A binder for this site had to fit a largely helical surface on which leucines and alanines lie among charged and polar side chains. The chemical problem was to cover the nonpolar groups without stripping water from charges that would then have no partner. The target was a stress responsive A/B barrel domain containing protein from the diatom Nitzschia inconspicua, and the binder was a nanobody.

Target sequence: MHVKHIVMFTIQDDAPEEKVEAMKQGLLSLPKLVDGFIGFELGVDLKLAAGQDHPAGKNRSIVWTAWFASVPDYERYNESKEHIALVNDLIKPIIVPGSRAAIQYECH

Starting nanobody: QVQLQESGGGLVQAGGSLRLSCAVSGITSSLYLLYWYRQAPGKQRELVAIILFSGSGLYADSAKGRFTISRDNTKNTVYLQMDNLKPEDTAVYYCNAFYGTTHYWGQGTQVTVSS

A model of the two together, with the target as the first chain:
Amino acid sequence: MHVKHIVMFTIQDDAPEEKVEAMKQGLLSLPKLVDGFIGFELGVDLKLAAGQDHPAGKNRSIVWTAWFASVPDYERYNESKEHIALVNDLIKPIIVPGSRAAIQYECH
Amino acid sequence: QVQLQESGGGLVQAGGSLRLSCAVSGITSSLYLLYWYRQAPGKQRELVAIILFSGSGLYADSAKGRFTISRDNTKNTVYLQMDNLKPEDTAVYYCNAFYGTTHYWGQGTQVTVSS
């Protein structure tokens, strides 16, 4: 049994490329800094027409997926200084406010 | 051309301290992520610490409480203060800068901790 965390957000249109890339590199570094990762994936939206023209709203720009052996492992990650600093310094400055969508669930 | 030069390595007794430096040259804009890695003989290179543009330091478990990463943005230099050194800290230490969309590596500096 694993606990999977998925978070999506939208990158501001005017975000500098180098800041977006630094944010991606920061996320990819978290498994090397925080114990408990079983796996992870960083994805960028393909910008397919269906996702951009959808009547309920268009896709987010980017997804971060991470999974852990347990809820306590996820909570240690979530509360870690490394994760918090990354969010404040690399993510928040370049995302559209309010675009964060996230879920944690038990994998079967 | 982006270049990284580490210094400050050497031989030290267990319990001692060293301060590593890495000067970055050949850049025209900000360095958002600077890293220290290390590689012991026969092992894979492992992350030790990252310093963010803000000055926030992030540490692997092996470094927490003993190592402090810092930076001087006016000199484009990153430091690693290593305290209470142990024989298992013996390794070549590499700095790495993420600049533009590319990781750049230094040549490394040897740290040897004798028991």
């Amino acid at each position: 049994m694993h606990v999977k965390h998925i978070v999506m957000f939208t990158i501001q249109d005017d975000a500098p490329e180098e800041k977006v890339e630094a944010m991606k590199q920061g996320l990819l570094s978290l498994p090397k800094l925080v114990d408990g990762f079983i796996g992870f994936e960083l994805g960028v939206d393909l910008k397919l027409a269906a996702g951009q023209d959808h009547p309920a709203g268009k896709n987010r720009s980017i997804v971060w997926t991470a999974w852990f052996a347990s809820v306590p492992d996820y909570e240690r990650y979530n509360e870690s200084k490394e994760h918090i600093a990354l969010v404040n310094d690399l993510i928040k400055p370049i995302i559209v406010p309010g675009s964060r969508a996230a879920i944690q669930y038990e994998c079967h | 051309q982006v270049q990284l030069q580490e210094s400050g390595g050497g031989l030290v007794q267990a319990g001692g301290s060293l301060r590593l430096s890495c000067a970055v040259s050949g850049i025209t804009s900000s360095l958002y992520l600077l890293y220290w890695y290390r590689q012991a003989p026969g092992k894979q290179r492992e992350l030790v610490a990252i310093i963010l543009f803000s000055g926030s330091g992030l540490y692997a478990d092996s470094a927490k409480g003993r190592f402090t990463i810092s930076r001087d943005n006016t000199k484009n230099t990153v430091y690693l203060q290593m305290d209470n050194l142990k024989p298992e800290d013996t390794a070549v230490y590499y700095c790495n800068a993420f600049y533009g969309t590319t990781h750049y590596w230094g040549q490394g500096t040897q740290v040897t901790v004798s028991s």

All structures and binding effects described here were computed, and none was measured. Residues are numbered sequentially along each chain, not by an antibody scheme. Each variant was made from the parent sequence, meaning the best design up to that point.

## Variant 1: F98S

F98S, in CDR3, made the binder bind worse in the prediction. The phenylalanine had rested against target E21, A22 and Q25, whereas serine only grazed Q25. An alanine leaves room on a helix for a ring to lie close, and serine was probably too small to cover that space.

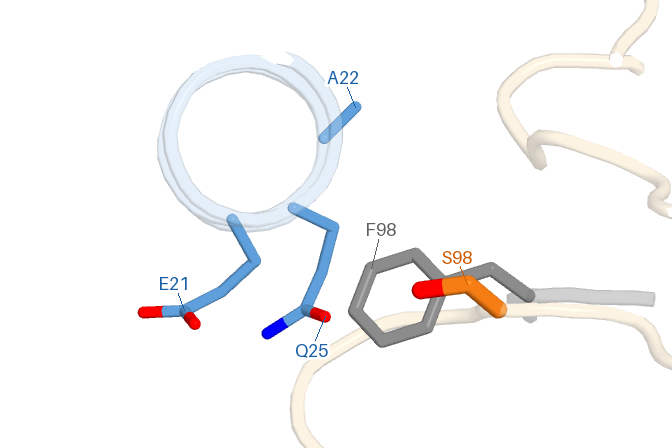
F98S is shown with the old side chain in gray, the new one in orange, and target E21, A22 and Q25 in blue. Only one of the repeated predictions is pictured each time, with dashes for its possible hydrogen bonds; the discussion ignores those that don't recur across predictions.

## Variant 2: Y32L and L58I

Y32L in CDR1 with L58I in CDR2 was a large predicted setback. Leucine at binder position 32 kept the tyrosine's contacts with target K19 and A22 but lost E18. Isoleucine at 58 still met target L33 and E82, and binder T101 gained target E17. These modest changes did not explain so large a loss.

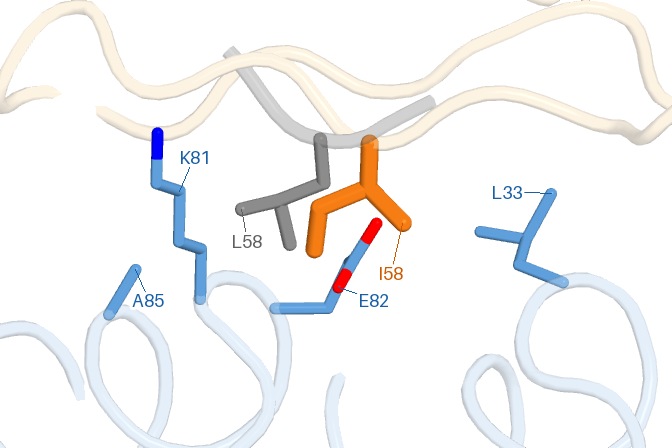
L58I is shown beside target L33, K81, E82 and A85.

## Variant 3: S56V

Carrying S56V in CDR2, the binder was expected to attach about as firmly as before. Serine had hydrogen-bonded to target D89, while valine, lacking a hydroxyl, only brushed A85 and D89. Binder L58 gained contact with target L86. The hydrogen bond was apparently dispensable or its loss was offset, and the parent sequence kept serine.

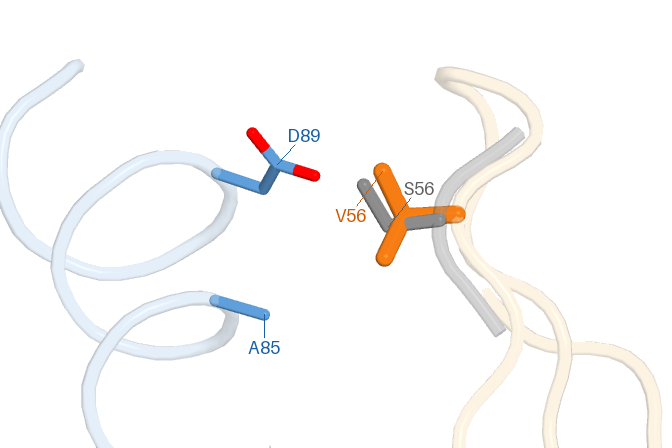
S56V is shown near target A85 and D89.

## Variant 4: Y32V and F53W

Relative to the parent sequence, Y32V and F53W made the modelled interaction stronger, and both were carried forward. In CDR1, valine gave up the tyrosine's contacts with target E18, K19 and A22. In CDR2, where F53 had made no consistent contact, tryptophan reached target K19, A22 and L90. Binder Y59 also gained a backbone hydrogen bond to target E82.

The larger indole ring plausibly bridged nonpolar surface on two helices, perhaps using room the tyrosine had vacated. Neither swap was tried alone, so the credit belonged to the pair.

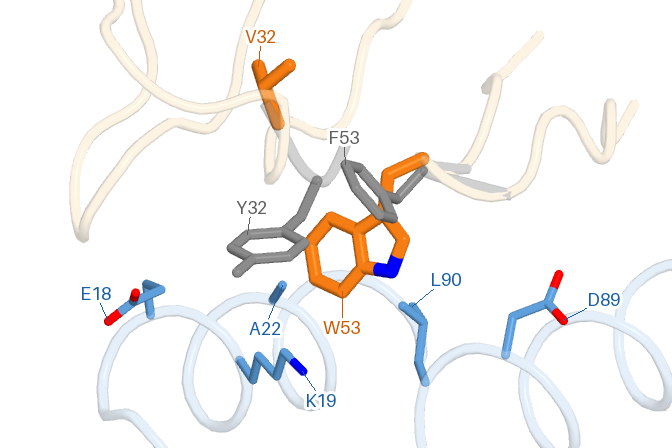
F53W and Y32V are shown with target E18, K19, A22, D89 and L90.

## Variant 5: S54K and G100L

Once S54K and G100L were in the sequence, predicted affinity was essentially unchanged, and neither was kept. In CDR2, lysine still lay against target D89 but lost serine's hydrogen bond and formed no salt bridge. In CDR3, leucine settled against target E17 and E18, where glycine had only skimmed E18 and E21. Binder I50 lost target L33, and binder Y59 lost its backbone bond. Gains and losses may have cancelled.

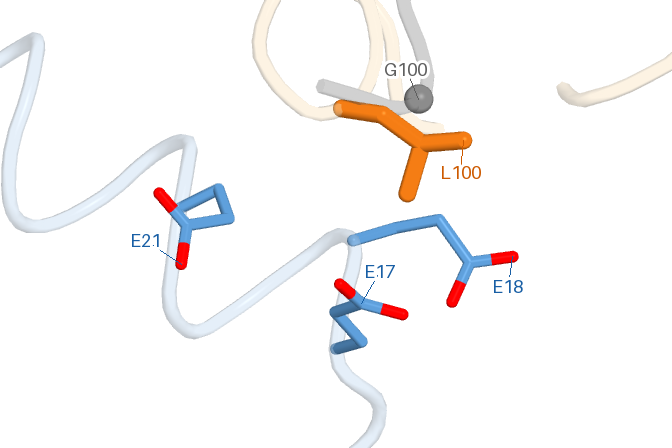
G100L is shown with target E17, E18 and E21.

## Variant 6: L33I and L58M

For L33I with L58M, computed binding was much lower. The binder's L33, in CDR1, had touched target A22 and L90, but isoleucine reached only A22. Methionine at 58 retained target L33 and E82. Binder Y59 lost its backbone bond, while T101 gained target E21. Both swaps preserved nonpolar character, suggesting that shape mattered at one or both positions.

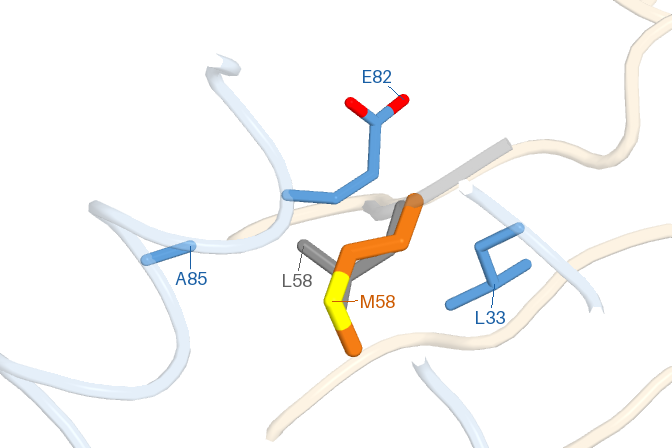
L58M is shown beside target L33, E82 and A85.

## Variant 7: L33F and L58K

L33F with L58K was predicted to make the nanobody bind far worse. It adopted a different pose, with binder residue 33 moving from target A22 and L90 to target L33 and E82, the former partners of L58. The new lysine lay against target I84 and A85 and formed a salt bridge with D89. That attractive charge pair evidently did not compensate for the original fit.

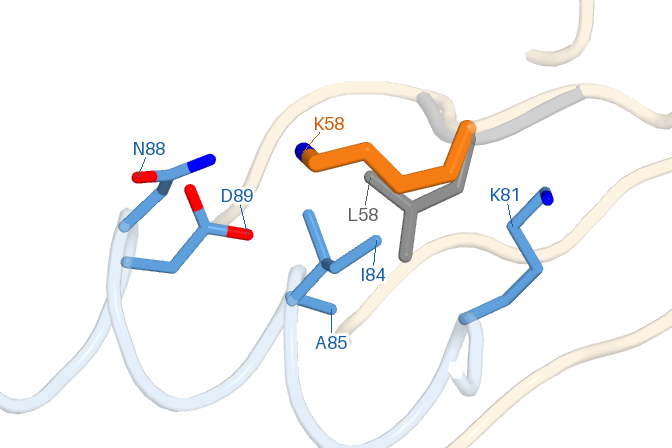
L58K is shown with target K81, I84, A85, N88 and D89, with the old binder laid onto the new pose.

## Variant 8: S54Y

S54Y alone amounted to a large setback in the prediction. Serine had sat against target D89 and hydrogen-bonded to it, but the tyrosine variant could not be placed reliably, so its contacts were unknown. Since flexible lysine had been tolerated here alongside G100L, the rigid bulk of the ring was a likelier cause than the loss of serine's bond.

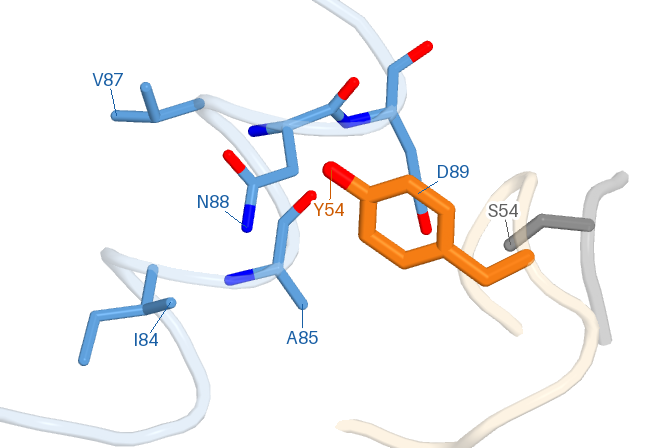
S54Y is shown near target I84, A85, V87, N88 and D89, with the variant laid onto the parent's pose.

## Variant 9: L33V and F98G

With L33V and F98G, the binder was expected to attach far less firmly. Valine scarcely reached target A22 and L90, which leucine had covered, and glycine lost the ring's hold on target E21, A22 and Q25. Other contacts shifted: binder Y35, W53 and Y99 gained packing, L31 lost it, and S56 and Y59 lost hydrogen bonds. Shrinking both side chains probably left the surface around target A22 poorly filled.

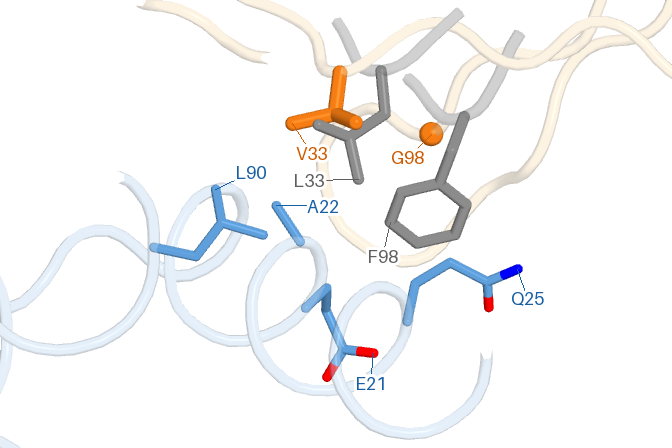
L33V and F98G are shown with target E21, A22, Q25 and L90.

## Variant 10: Y59N and T101N

Compared with the parent sequence, Y59N in CDR2 and T101N in CDR3 made the modelled interaction much weaker. Binder residue 59 lost its backbone bond to target E82 and only grazed target L33 and E82. Residue 101 shifted from target E17 to E21, and binder L58 gained target A85. A side chain can influence where its backbone sits, so tyrosine may have had a supporting role, although the pair left the cause unresolved.

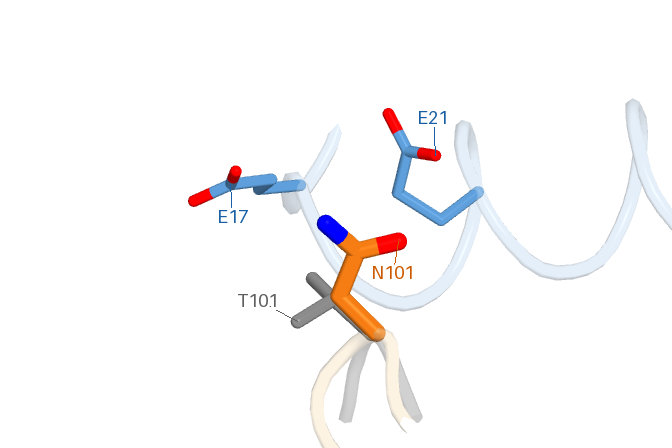
T101N is shown with target E17 and E21.

## Variant 11: L58F

With L58F in place, predicted affinity was lower. The ring kept leucine's contacts with target L33 and E82 and added K81 and A85. Further contacts appeared elsewhere, but binder L33 and L52 both lost target L90, and binder S56 lost its bond to target D89. The larger side chain may have shifted its neighbors off useful nonpolar surface, even as it touched more of the target itself.

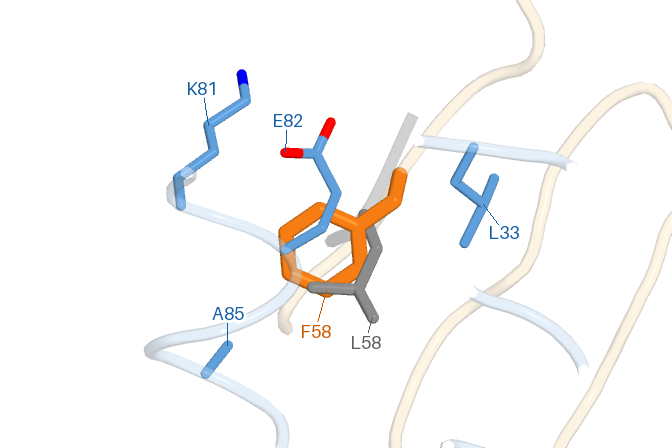
L58F is shown beside target L33, K81, E82 and A85.

## Variant 12: S56R

For S56R, computed binding held about steady, and the swap was not kept. Arginine replaced serine's hydrogen bond to target D89 with a salt bridge and leaned on A85. Binder S29 and Y35 gained hydrogen bonds to target E18 and S29, respectively, but binder L33 and L52 lost target L90, and Y59 lost its backbone bond. Pairing charges costs some of their hydration, which may have limited the bridge's value.

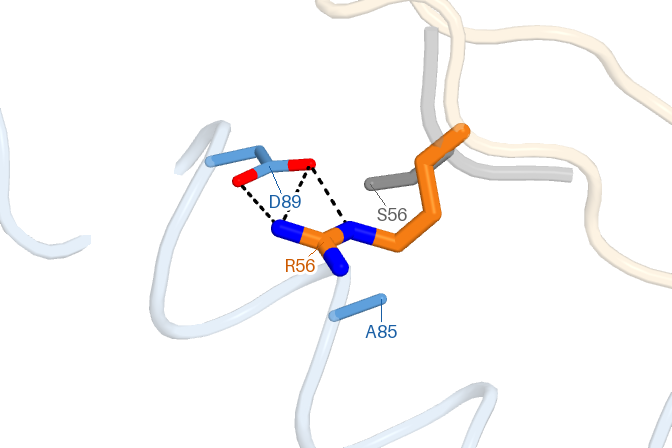
S56R is shown near target A85 and D89.

## Variant 13: Y59F and F98Y

Y59F with F98Y made the binder bind far worse in the model. Phenylalanine at 59 lost the backbone bond to target E82. Tyrosine at 98 hydrogen-bonded to target E21 and still touched Q25, but left A22. Binder S56 also lost its bond to target D89. Satisfying the new hydroxyl may have drawn the ring off the alanine, though removing the other hydroxyl could equally have mattered.

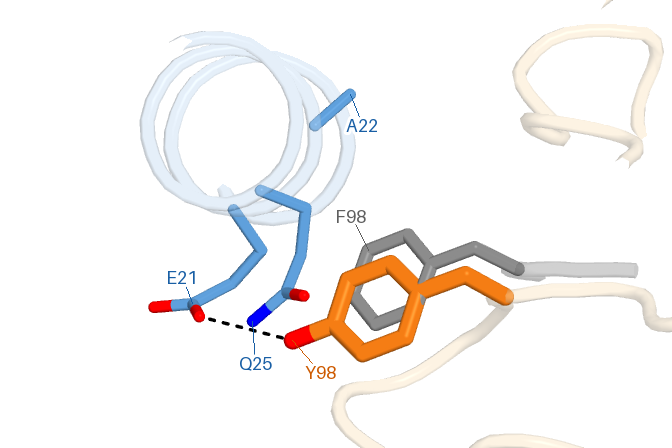
F98Y is shown with target E21, A22 and Q25.

## Variant 14: L31I

Against the parent sequence, L31I in CDR1 made the predicted interaction stronger, and it was carried forward. Leucine had touched target K19, while isoleucine touched both E18 and K19. Binder S29 gained a hydrogen bond to target E18, binder Y35 gained one to target S29, and binder L33 exchanged target L90 for Q25.

Branching close to the backbone may have settled the loop against the carbon stems of those charged residues. The same hydrogen bonds had appeared with S56R without net benefit, but here binder L52 kept target L90 and Y59 kept its bond.

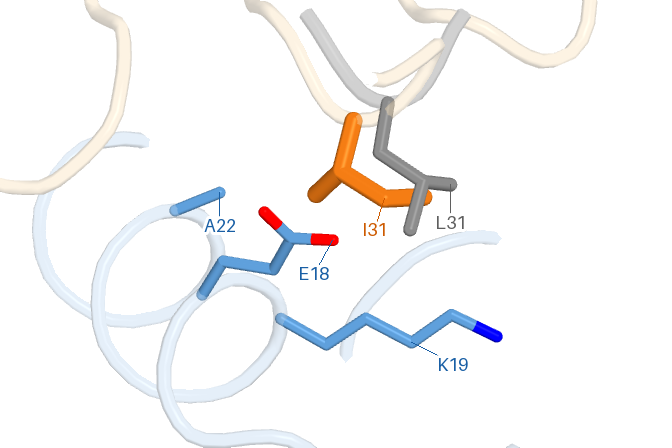
L31I is shown with target E18, K19 and A22.

## Variant 15: L33F and L52M

Once L33F and L52M were introduced, expected affinity was far lower. Binder L33 had rested on target A22 and Q25, and L52, in CDR2, on target D89 and L90. No reliable bound arrangement emerged, so no new contacts could explain the loss. Both variants containing L33F failed to hold the parent's pose, suggesting crowding, but each carried a second swap.

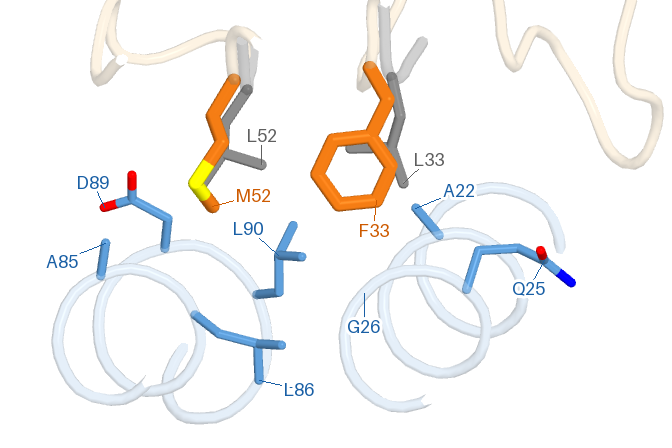
L33F and L52M are shown with target A22, Q25, G26, A85, L86, D89 and L90.

## Variant 16: I31Y and Y59N

For I31Y with Y59N, predicted binding was lower. Tyrosine at 31 retained target E18 and K19 and added a hydrogen bond to K19, while asparagine at 59 again lost the backbone bond to target E82. Contact with target L90 passed from binder L52 to binder L33. The recurrence of Y59N in a setback cast suspicion on it without isolating its effect.

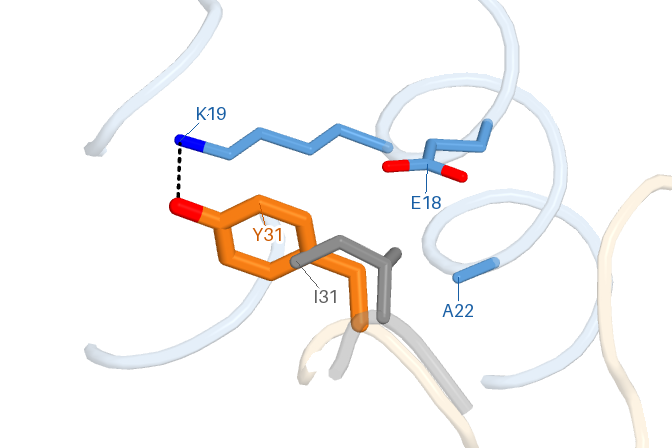
I31Y is shown with target E18, K19 and A22.

## What the predictions favored

The best design carried L31I, Y32V and F53W. It was predicted to bind better than the starting nanobody, with a confidently modelled interface.

Final nanobody: QVQLQESGGGLVQAGGSLRLSCAVSGITSSIVLLYWYRQAPGKQRELVAIILWSGSGLYADSAKGRFTISRDNTKNTVYLQMDNLKPEDTAVYYCNAFYGTTHYWGQGTQVTVSS

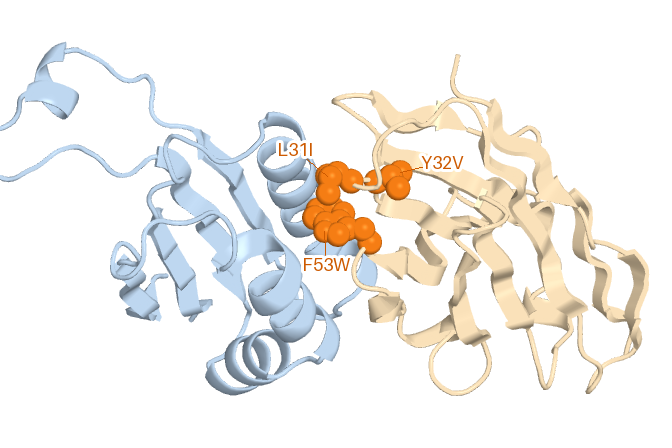
The final complex is shown with the target in pale blue, the binder in pale orange, and side chains that differ from the start as orange spheres.

The predictions favored closely fitted nonpolar side chains over target A22, L33 and L90. On the binder, that meant phenylalanine at 98, leucines at 33, 52 and 58, and tryptophan at 53 paired with valine at 32, with isoleucine at 31 against target E18 and K19. Single swaps supported the choices at 31, 58 and 98, while the others rested on paired changes.

Around this core, the favored design placed a small hydrogen-bonding residue at 54 beside target D89 and kept tyrosine at 59 beside target E82. Position 56 accepted serine, valine or arginine. Binder L47 and I50 against target L33, the K64 salt bridge to target E82, and the H103 bond to target Q25 were present but never varied.

The predictions argued against shrinking binder residue 98, putting an aromatic ring at 54 or 58, and assuming that similar side chains were interchangeable. They favored preserving the nonpolar fit over trading it for an extra hydrogen bond or salt bridge.